Designing a nanobody against an ASCH/PUA domain protein

The starting design is a 126-residue nanobody that sits against its target, an ASCH/PUA domain-containing protein from Bacilli, mainly through its CDR2 and CDR3 loops. All structures here are computed, and every verdict on binding is a prediction drawn from a modeled interface, not a measurement.

Target sequence: MNQRVQFVTLLPIKERYTVTHDLKILPKYFDAVCDGWKPFEVRKNDRNYQVGDLLNLNEWTPDRGYMGGSVTRKVSYVLSNPDYVKEGFVILGLCHPEA

Starting nanobody: AVQLQASGGGFVQPGGSLRLSCAASGFTVLDYTMGWFRQAPGKEREFVSAIIKFSDITYYADSVKGRFTISRDNSKNTVYLQMNSLRAEDTATYYCARSETKDRRLAQYIGEYDVWGQGTQVTVSS

Folding the sequences together gives this model.
Amino acid sequence: MNQRVQFVTLLPIKERYTVTHDLKILPKYFDAVCDGWKPFEVRKNDRNYQVGDLLNLNEWTPDRGYMGGSVTRKVSYVLSNPDYVKEGFVILGLCHPEA
Amino acid sequence: AVQLQASGGGFVQPGGSLRLSCAASGFTVLDYTMGWFRQAPGKEREFVSAIIKFSDITYYADSVKGRFTISRDNSKNTVYLQMNSLRAEDTATYYCARSETKDRRLAQYIGEYDVWGQGTQVTVSS
Repeated sequence: MNQRVQFVTLLPIKERYTVTHDLKILPKYFDAVCDGWKPFEVRKNDRNYQVGDLLNLNEWTPDRGYMGGSVTRKVSYVLSNPDYVKEGFVILGLCHPEA
Repeated sequence: AVQLQASGGGFVQPGGSLRLSCAASGFTVLDYTMGWFRQAPGKEREFVSAIIKFSDITYYADSVKGRFTISRDNSKNTVYLQMNSLRAEDTATYYCARSETKDRRLAQYIGEYDVWGQGTQVTVSS
């Protein structure tokens, strides 16, 4: 049996809850997200990311730790199809959290 | 005249919450990087948080990350600092300030701020 599954979890509006994930992001990628050049994140699929969740992207380096910068984005799409995404990883589409 | 008015300080027990307000007049807060600094007795004024002009990008000192949230209400021309899980070491006079800096990382440096509000006292004590 050869079946492709796209793992996008959507909750009904009245049962929906928003999860906020605090994530580390290197300065280079932080800048790209802030400037609009990188509208996605590639992450280990270890947090049950769902469309509508919030990501707090916290600027961080292994040498200096957290550098102070933070930006919030909303998950607009979850791509986990194993034909395109390495096992154990997910690609998260990003949009601005507000209107 | 360009002015900043900080308010909302007070006495609170450890673990409590306060929200500070910084109302601006003479300029539009969205057009500038806005920051919060604090000074405890016998210490130098230190960076707390900033919100970057024309954006939702924020900066936090390590000591307040996860407990404090800076925000901006453009309709009231006001910047806020929501302080949760307060500790004795958060006791200080808190100041808001305006910066013309174009470099978001420079928002963490006190020398980049040209307009300052009067302080509001926050005291965290049992």

Numbering runs sequentially along each chain and follows no antibody scheme. Binder T58 and Y60 form backbone hydrogen bonds with target S70 and G68, respectively, along a strand and the loop before it. Binder I57 rests against target C34 and V71, binder Y59 lies over target G68 and G69, and binder K65 hydrogen-bonds to target N58. Salt bridges join binder D56 to target R73, binder R104 to target D31 and D35, and binder R105 to target D31 and E59.

Each variant carries replacements in the binder and is compared with the reference, the best design so far.

What happens with I57V and Q108M? In CDR2, I57 touches target C34 and V71, while Q108 in CDR3 grazes target M67 and G68. The variant is a better predicted binder and becomes the reference. V57 keeps the old contacts and adds target F30, and M108 only brushes target M67. Elsewhere, binder Y59 gains a hydrogen bond to target E59, and binder R104 settles against target C34. The smaller valine may fit more snugly between the target's helix and strand, although neither replacement is tested alone.

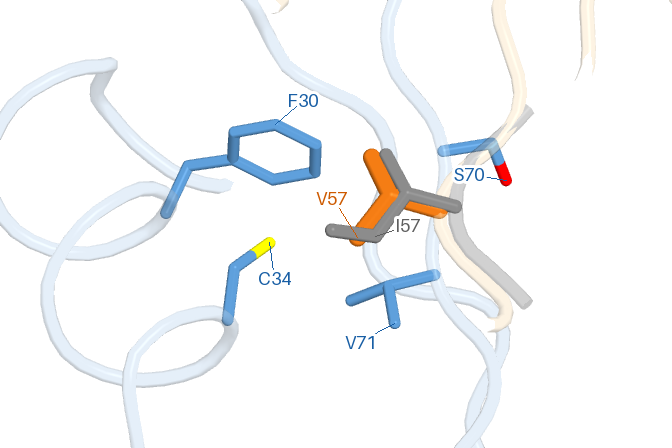
I57V beside target F30, C34, S70 and V71, with the old side chain gray, the new one orange and target residues blue. The close-ups each come from a single predicted structure, whose polar contacts are dashed; the text goes by what most predictions agree on, which may be fewer bonds.

How do V57W and R104K fare? V57 sits against target F30, C34 and V71, and R104 pairs with target D31 and D35 while touching C34. By the model, this variant is far less likely to bind, and it is set aside. No reliable pose emerges, so there are no new contacts to read. Tryptophan may be too bulky for the patch, or lysine, though still positive, may not span the aspartates as arginine's broad tip does.

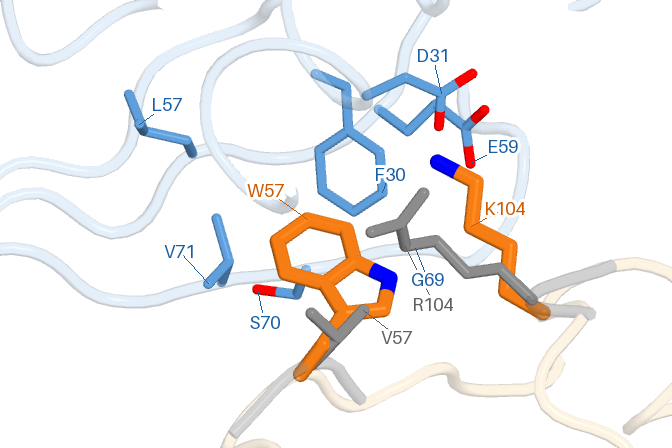
V57W and R104K laid onto the reference pose, with target F30, D31, E59 and V71.

What comes of T58S with R105H? T58 hydrogen-bonds to the backbone of target S70, and R105 forms salt bridges with target D31 and E59. The pair underperforms badly in silico and cannot be placed with confidence, so the reference stands. Serine retains a hydroxyl, whereas histidine is shorter than arginine and mostly uncharged. That makes R105H the likelier cause, though the effects are not separated.

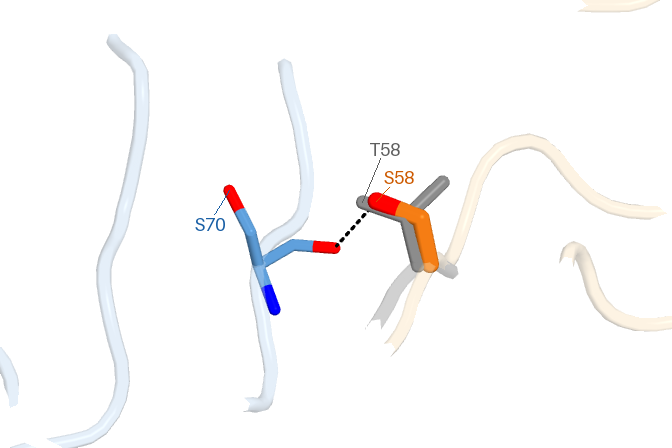
T58S beside target S70.

What if Y59R is combined with R105G? Binder Y59 covers target G68 and G69 and hydrogen-bonds to target E59, an acid that binder R105 engages along with target D31. The result is a much poorer predicted binder with no dependable pose, and it is dropped. An arginine at binder position 59 apparently cannot make up for losing both the aromatic ring there and the charged side chain at 105.

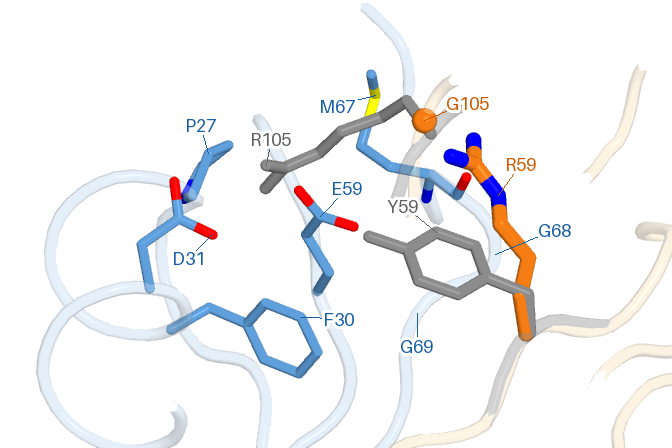
Y59R and R105G laid onto the reference pose, with target D31, E59, G68 and G69.

How does the design respond to T58P and R105I? T58 pairs backbone to backbone with target S70, and R105 reaches target D31 and E59. Binding becomes far less likely, by the model, and neither replacement is kept. The pose is uncertain, but chemistry gives grounds to suspect both: proline lacks the backbone NH used in strand pairing, and isoleucine offers the acids no charge.

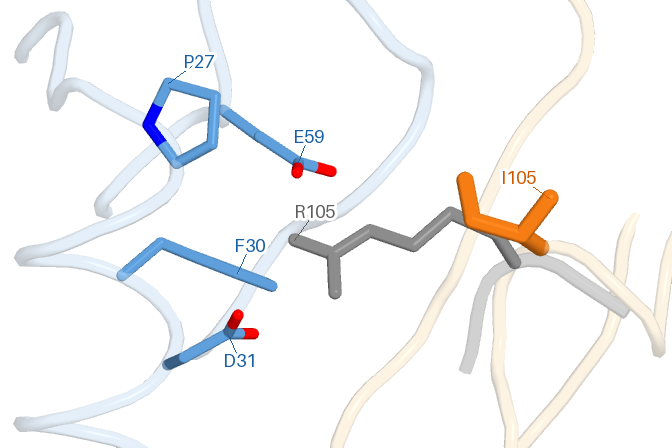
R105I laid onto the reference pose, with target P27, F30, D31 and E59.

What do T58D, Y59H and R105T do together? T58 bonds to target S70, Y59 contacts target E59, G68 and G69, and R105 bridges target D31 and E59. This variant falls far below the reference in silico, lacks a trustworthy pose and is discarded. Removing a positive charge while adding a negative one probably suits this largely acidic site poorly, and histidine may cover the glycines less well.

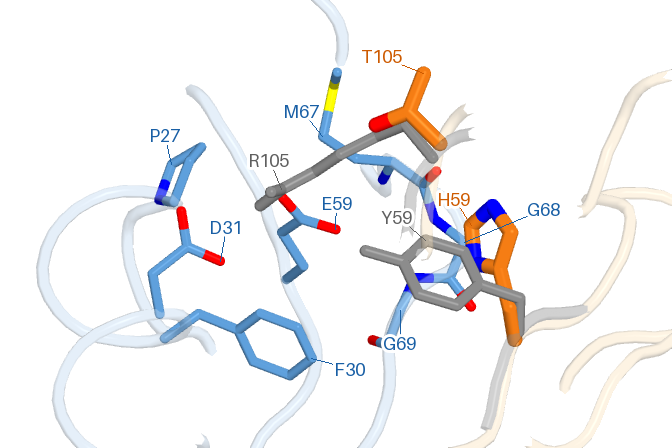
Y59H and R105T laid onto the reference pose, with target D31, E59, G68 and G69.

What follows from D56S, V57N and Y59Q, all in CDR2? D56 pairs with target R73, V57 nestles against target F30, C34 and V71, and Y59 meets target E59, G68 and G69. The variant is a far poorer predicted binder, so the reference holds. The model finds no convincing placement even with binder R104 and R105 intact, which suggests that those charges are not enough. Polar amides may be poor substitutes for the valine and the aromatic ring.

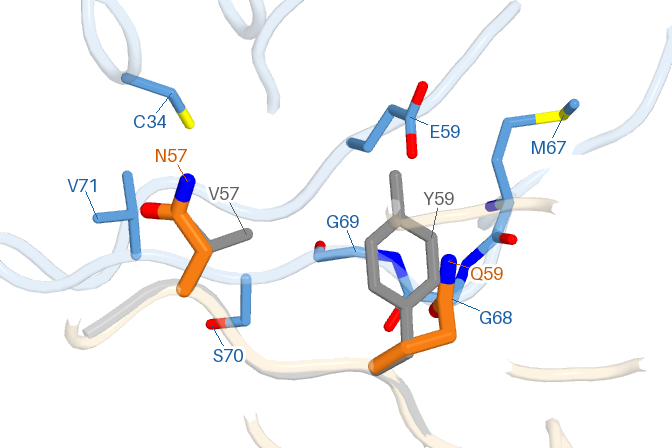
Y59Q and V57N laid onto the reference pose, with target C34, E59, G68, G69 and V71.

Where do T33N and M108Q lead? T33 in CDR1 has no lasting contact with the target, and M108 just brushes target M67. This variant outperforms the reference in silico and takes its place. The restored Q108 hydrogen-bonds to the backbone of target M67, N33 makes no steady contact, and binder Y59 loses its hydrogen bond to target E59. Glutamine's amide may explain the gain, but an indirect effect of N33 cannot be excluded.

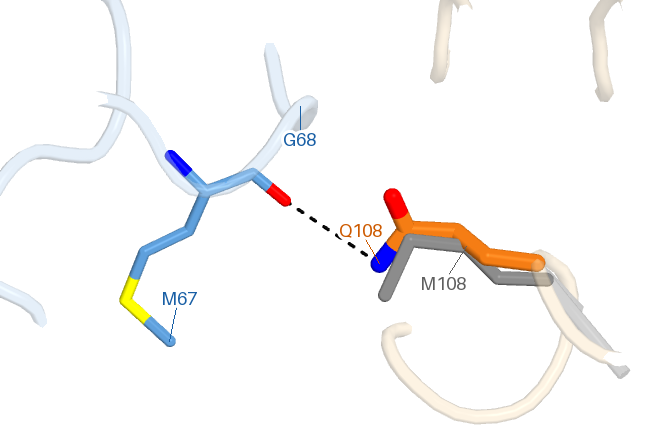
M108Q beside target M67 and G68.

What is the effect of D56S, T58Y and E100D? D56 forms the salt bridge with target R73, T58 pairs with the backbone of target S70, and E100 in CDR3 has no regular partner on the target. By the model, the variant is more likely to bind, and all three replacements pass into the reference. S56 trades the salt bridge for a backbone hydrogen bond with target T72 and contact with target P97. Y58 keeps the backbone bond to target S70, while binder V57 loses touch with target F30. Longer pairing along the target strand is a plausible reason, though no single replacement can take the credit. Since D56S is acceptable here, V57N or Y59Q looks more responsible for the earlier CDR2 setback.

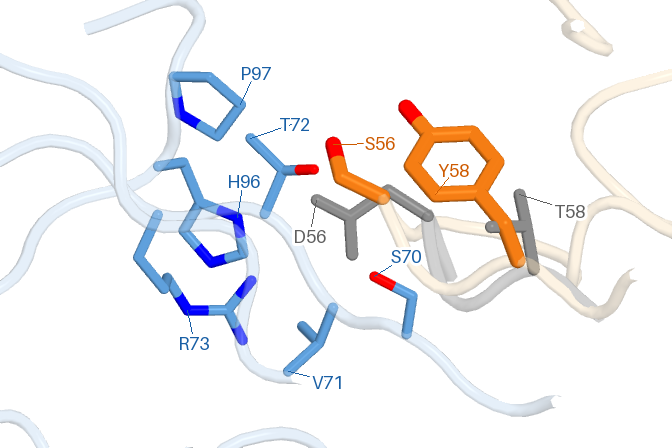
D56S and T58Y beside target S70, V71, T72, R73 and P97.

What happens with F54Y and Y109R? Neither F54 in CDR2 nor Y109 in CDR3 touches the target consistently. Predicted binding is about the same, and the reference is retained. The new residues make no steady contact either, so added positive charge seems to bring little when it has no partner.

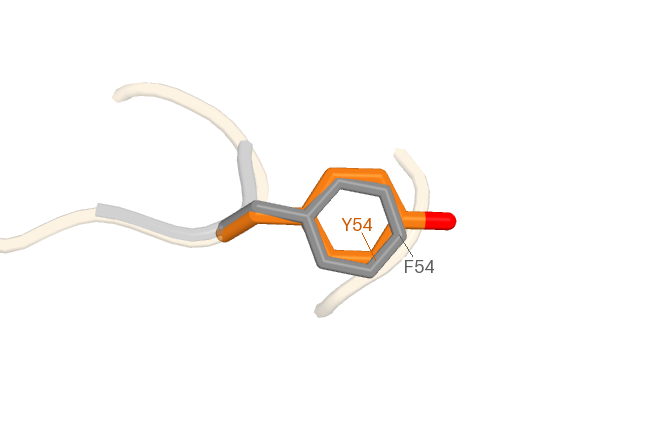
F54Y, with no target residue near enough to draw.

How does F54Y fare alongside L106A? Like F54, L106 in CDR3 has no persistent contact with the target. The variant performs about level with the reference in silico and is not adopted. Y54 and A106 also stay out of the interface, which probably explains why a side chain right next to binder R105 can be trimmed at little apparent cost.

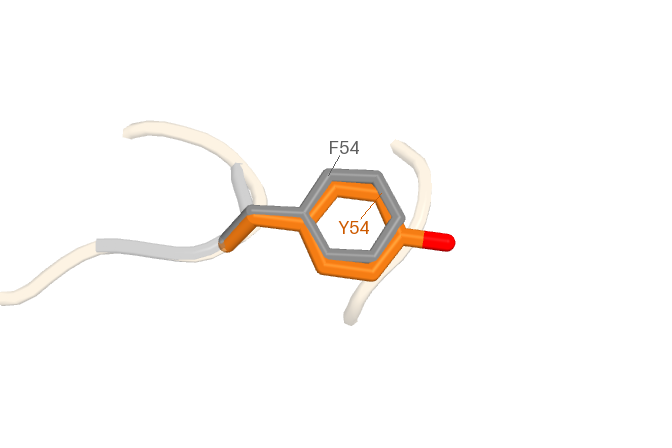
F54Y in the binder, with no target residue within drawing range.

What comes of Y59L, R104E and R105H? Y59 lies over target G68 and G69, R104 engages target D31, C34 and D35, and R105 pairs with target D31 and E59. This is a much poorer predicted binder, with no reliable pose, and it is left behind. Glutamate at 104 would probably repel the target's aspartates, compounding the loss of the neighboring arginine and the tyrosine ring.

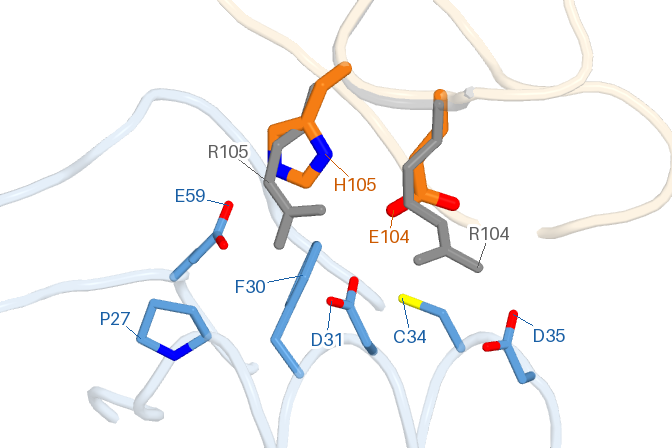
R104E and R105H laid onto the reference pose, with target D31, C34, D35 and E59.

What if R105L is paired with Q108M? R105 bridges target D31 and E59, while Q108 in the current reference only skims target M67 and G68. The model finds this variant far less likely to bind and cannot settle on a placement, so the reference stays. Because M108 was present in an earlier reference, suspicion falls mainly on leucine, which cannot form salt bridges.

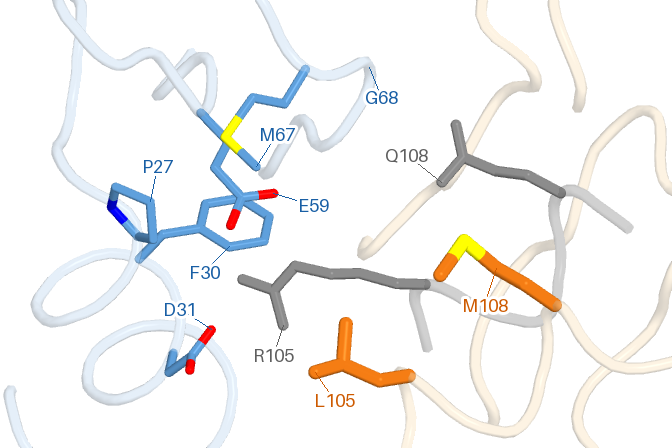
R105L and Q108M with target D31, E59, M67 and G68.

Where do S56D, R104E and R105Y lead? S56 pairs with the backbone of target T72 and rests on target P97, R104 meets target D31, C34 and D35, and R105 links target D31 and E59. The variant is a far poorer predicted binder, leaving the reference unchanged. Its pose is too uncertain to show new contacts. Losing two arginines while adding two acids probably turns attraction to the target's acidic patch into repulsion, and tyrosine's neutral hydroxyl is unlikely to stand in for a salt bridge.

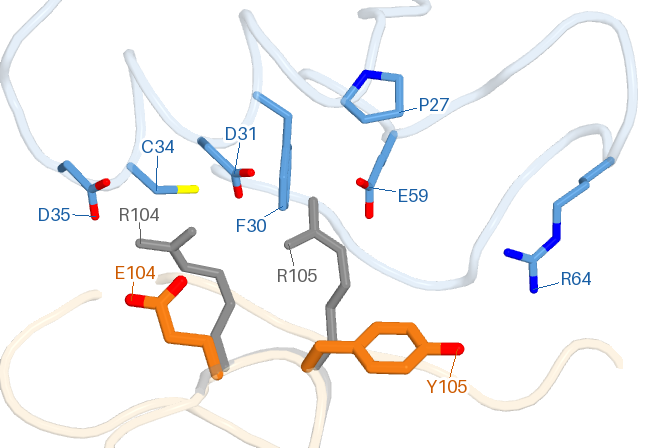
R104E and R105Y laid onto the reference pose, with target D31, C34, D35, E59 and R64.

How does the design respond to S56D, Y58T and Q108L? S56 bonds to the backbone of target T72 and touches target P97, Y58 pairs with target S70, and Q108 grazes target M67 and G68. The variant underperforms by a wide margin in silico and is not kept. D56 regains the salt bridge to target R73 in place of the T72 and P97 contacts, T58 keeps the backbone bond, and binder V57 again meets target F30. L108 has no steady contact. This supports the idea that extended strand pairing is worth more than that salt bridge. The drop is larger than the earlier gain, however, so losing the glutamine may matter too.

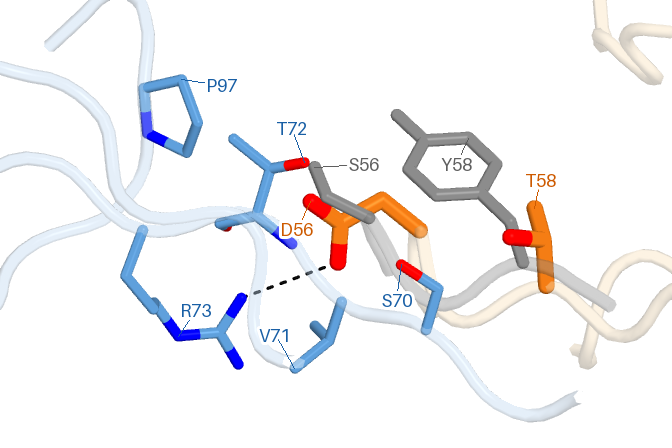
S56D and Y58T beside target S70, V71, T72, R73 and P97.

What do Y59Q, R104N and R105V do together? Y59 covers target G68 and G69, R104 contacts target D31, C34 and D35, and R105 reaches target D31 and E59. By the model, this variant is much less likely to bind, and it is set aside. It has no dependable pose. Asparagine and valine are short and uncharged, so the target's acids are probably left without partners, and glutamine may lie over the glycines less well than a flat ring.

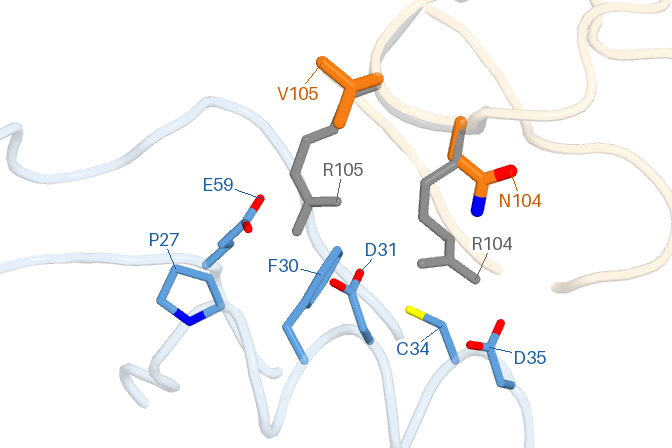
R104N and R105V laid onto the reference pose, with target D31, C34, D35 and E59.

The best design overall is the reference reached with D56S, T58Y and E100D, which also carries the earlier T33N and I57V. It is a far better predicted binder than the starting design, and the model has moderate confidence in its interface.

Final nanobody: AVQLQASGGGFVQPGGSLRLSCAASGFTVLDYNMGWFRQAPGKEREFVSAIIKFSSVYYYADSVKGRFTISRDNSKNTVYLQMNSLRAEDTATYYCARSDTKDRRLAQYIGEYDVWGQGTQVTVSS

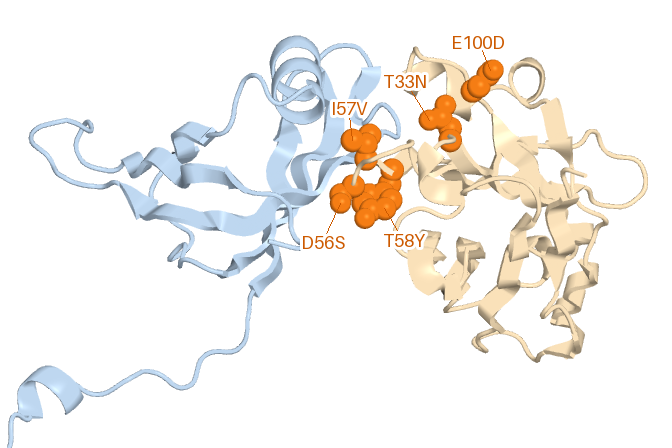
The final complex, with the target pale blue, the binder pale orange and the side chains that differ from the start shown as orange spheres.

Against this target, the predictions favor arginines at binder positions 104 and 105, facing target D31, D35 and E59. Every variant that replaces either is a far poorer predicted binder, although each also carries another replacement. The predictions also favor backbone pairing from binder positions 56, 58 and 60 to target T72, S70 and G68, best achieved here with serine at 56 and tyrosine at 58. Between these, they favor a compact nonpolar side chain at 57, against target C34 and V71, and tyrosine at 59, over target G68 and G69. Glutamine appears preferable at binder position 108, while binder K65 keeps its hydrogen bond to target N58 but is never varied.

Binder positions 54, 106 and 109 seem tolerant of the replacements tried. The changes to avoid, by the model, are removing or reversing the charge of the two arginines and, more tentatively, placing a bulky or polar side chain at 57, putting proline in the paired strand or giving up the tyrosine at 59.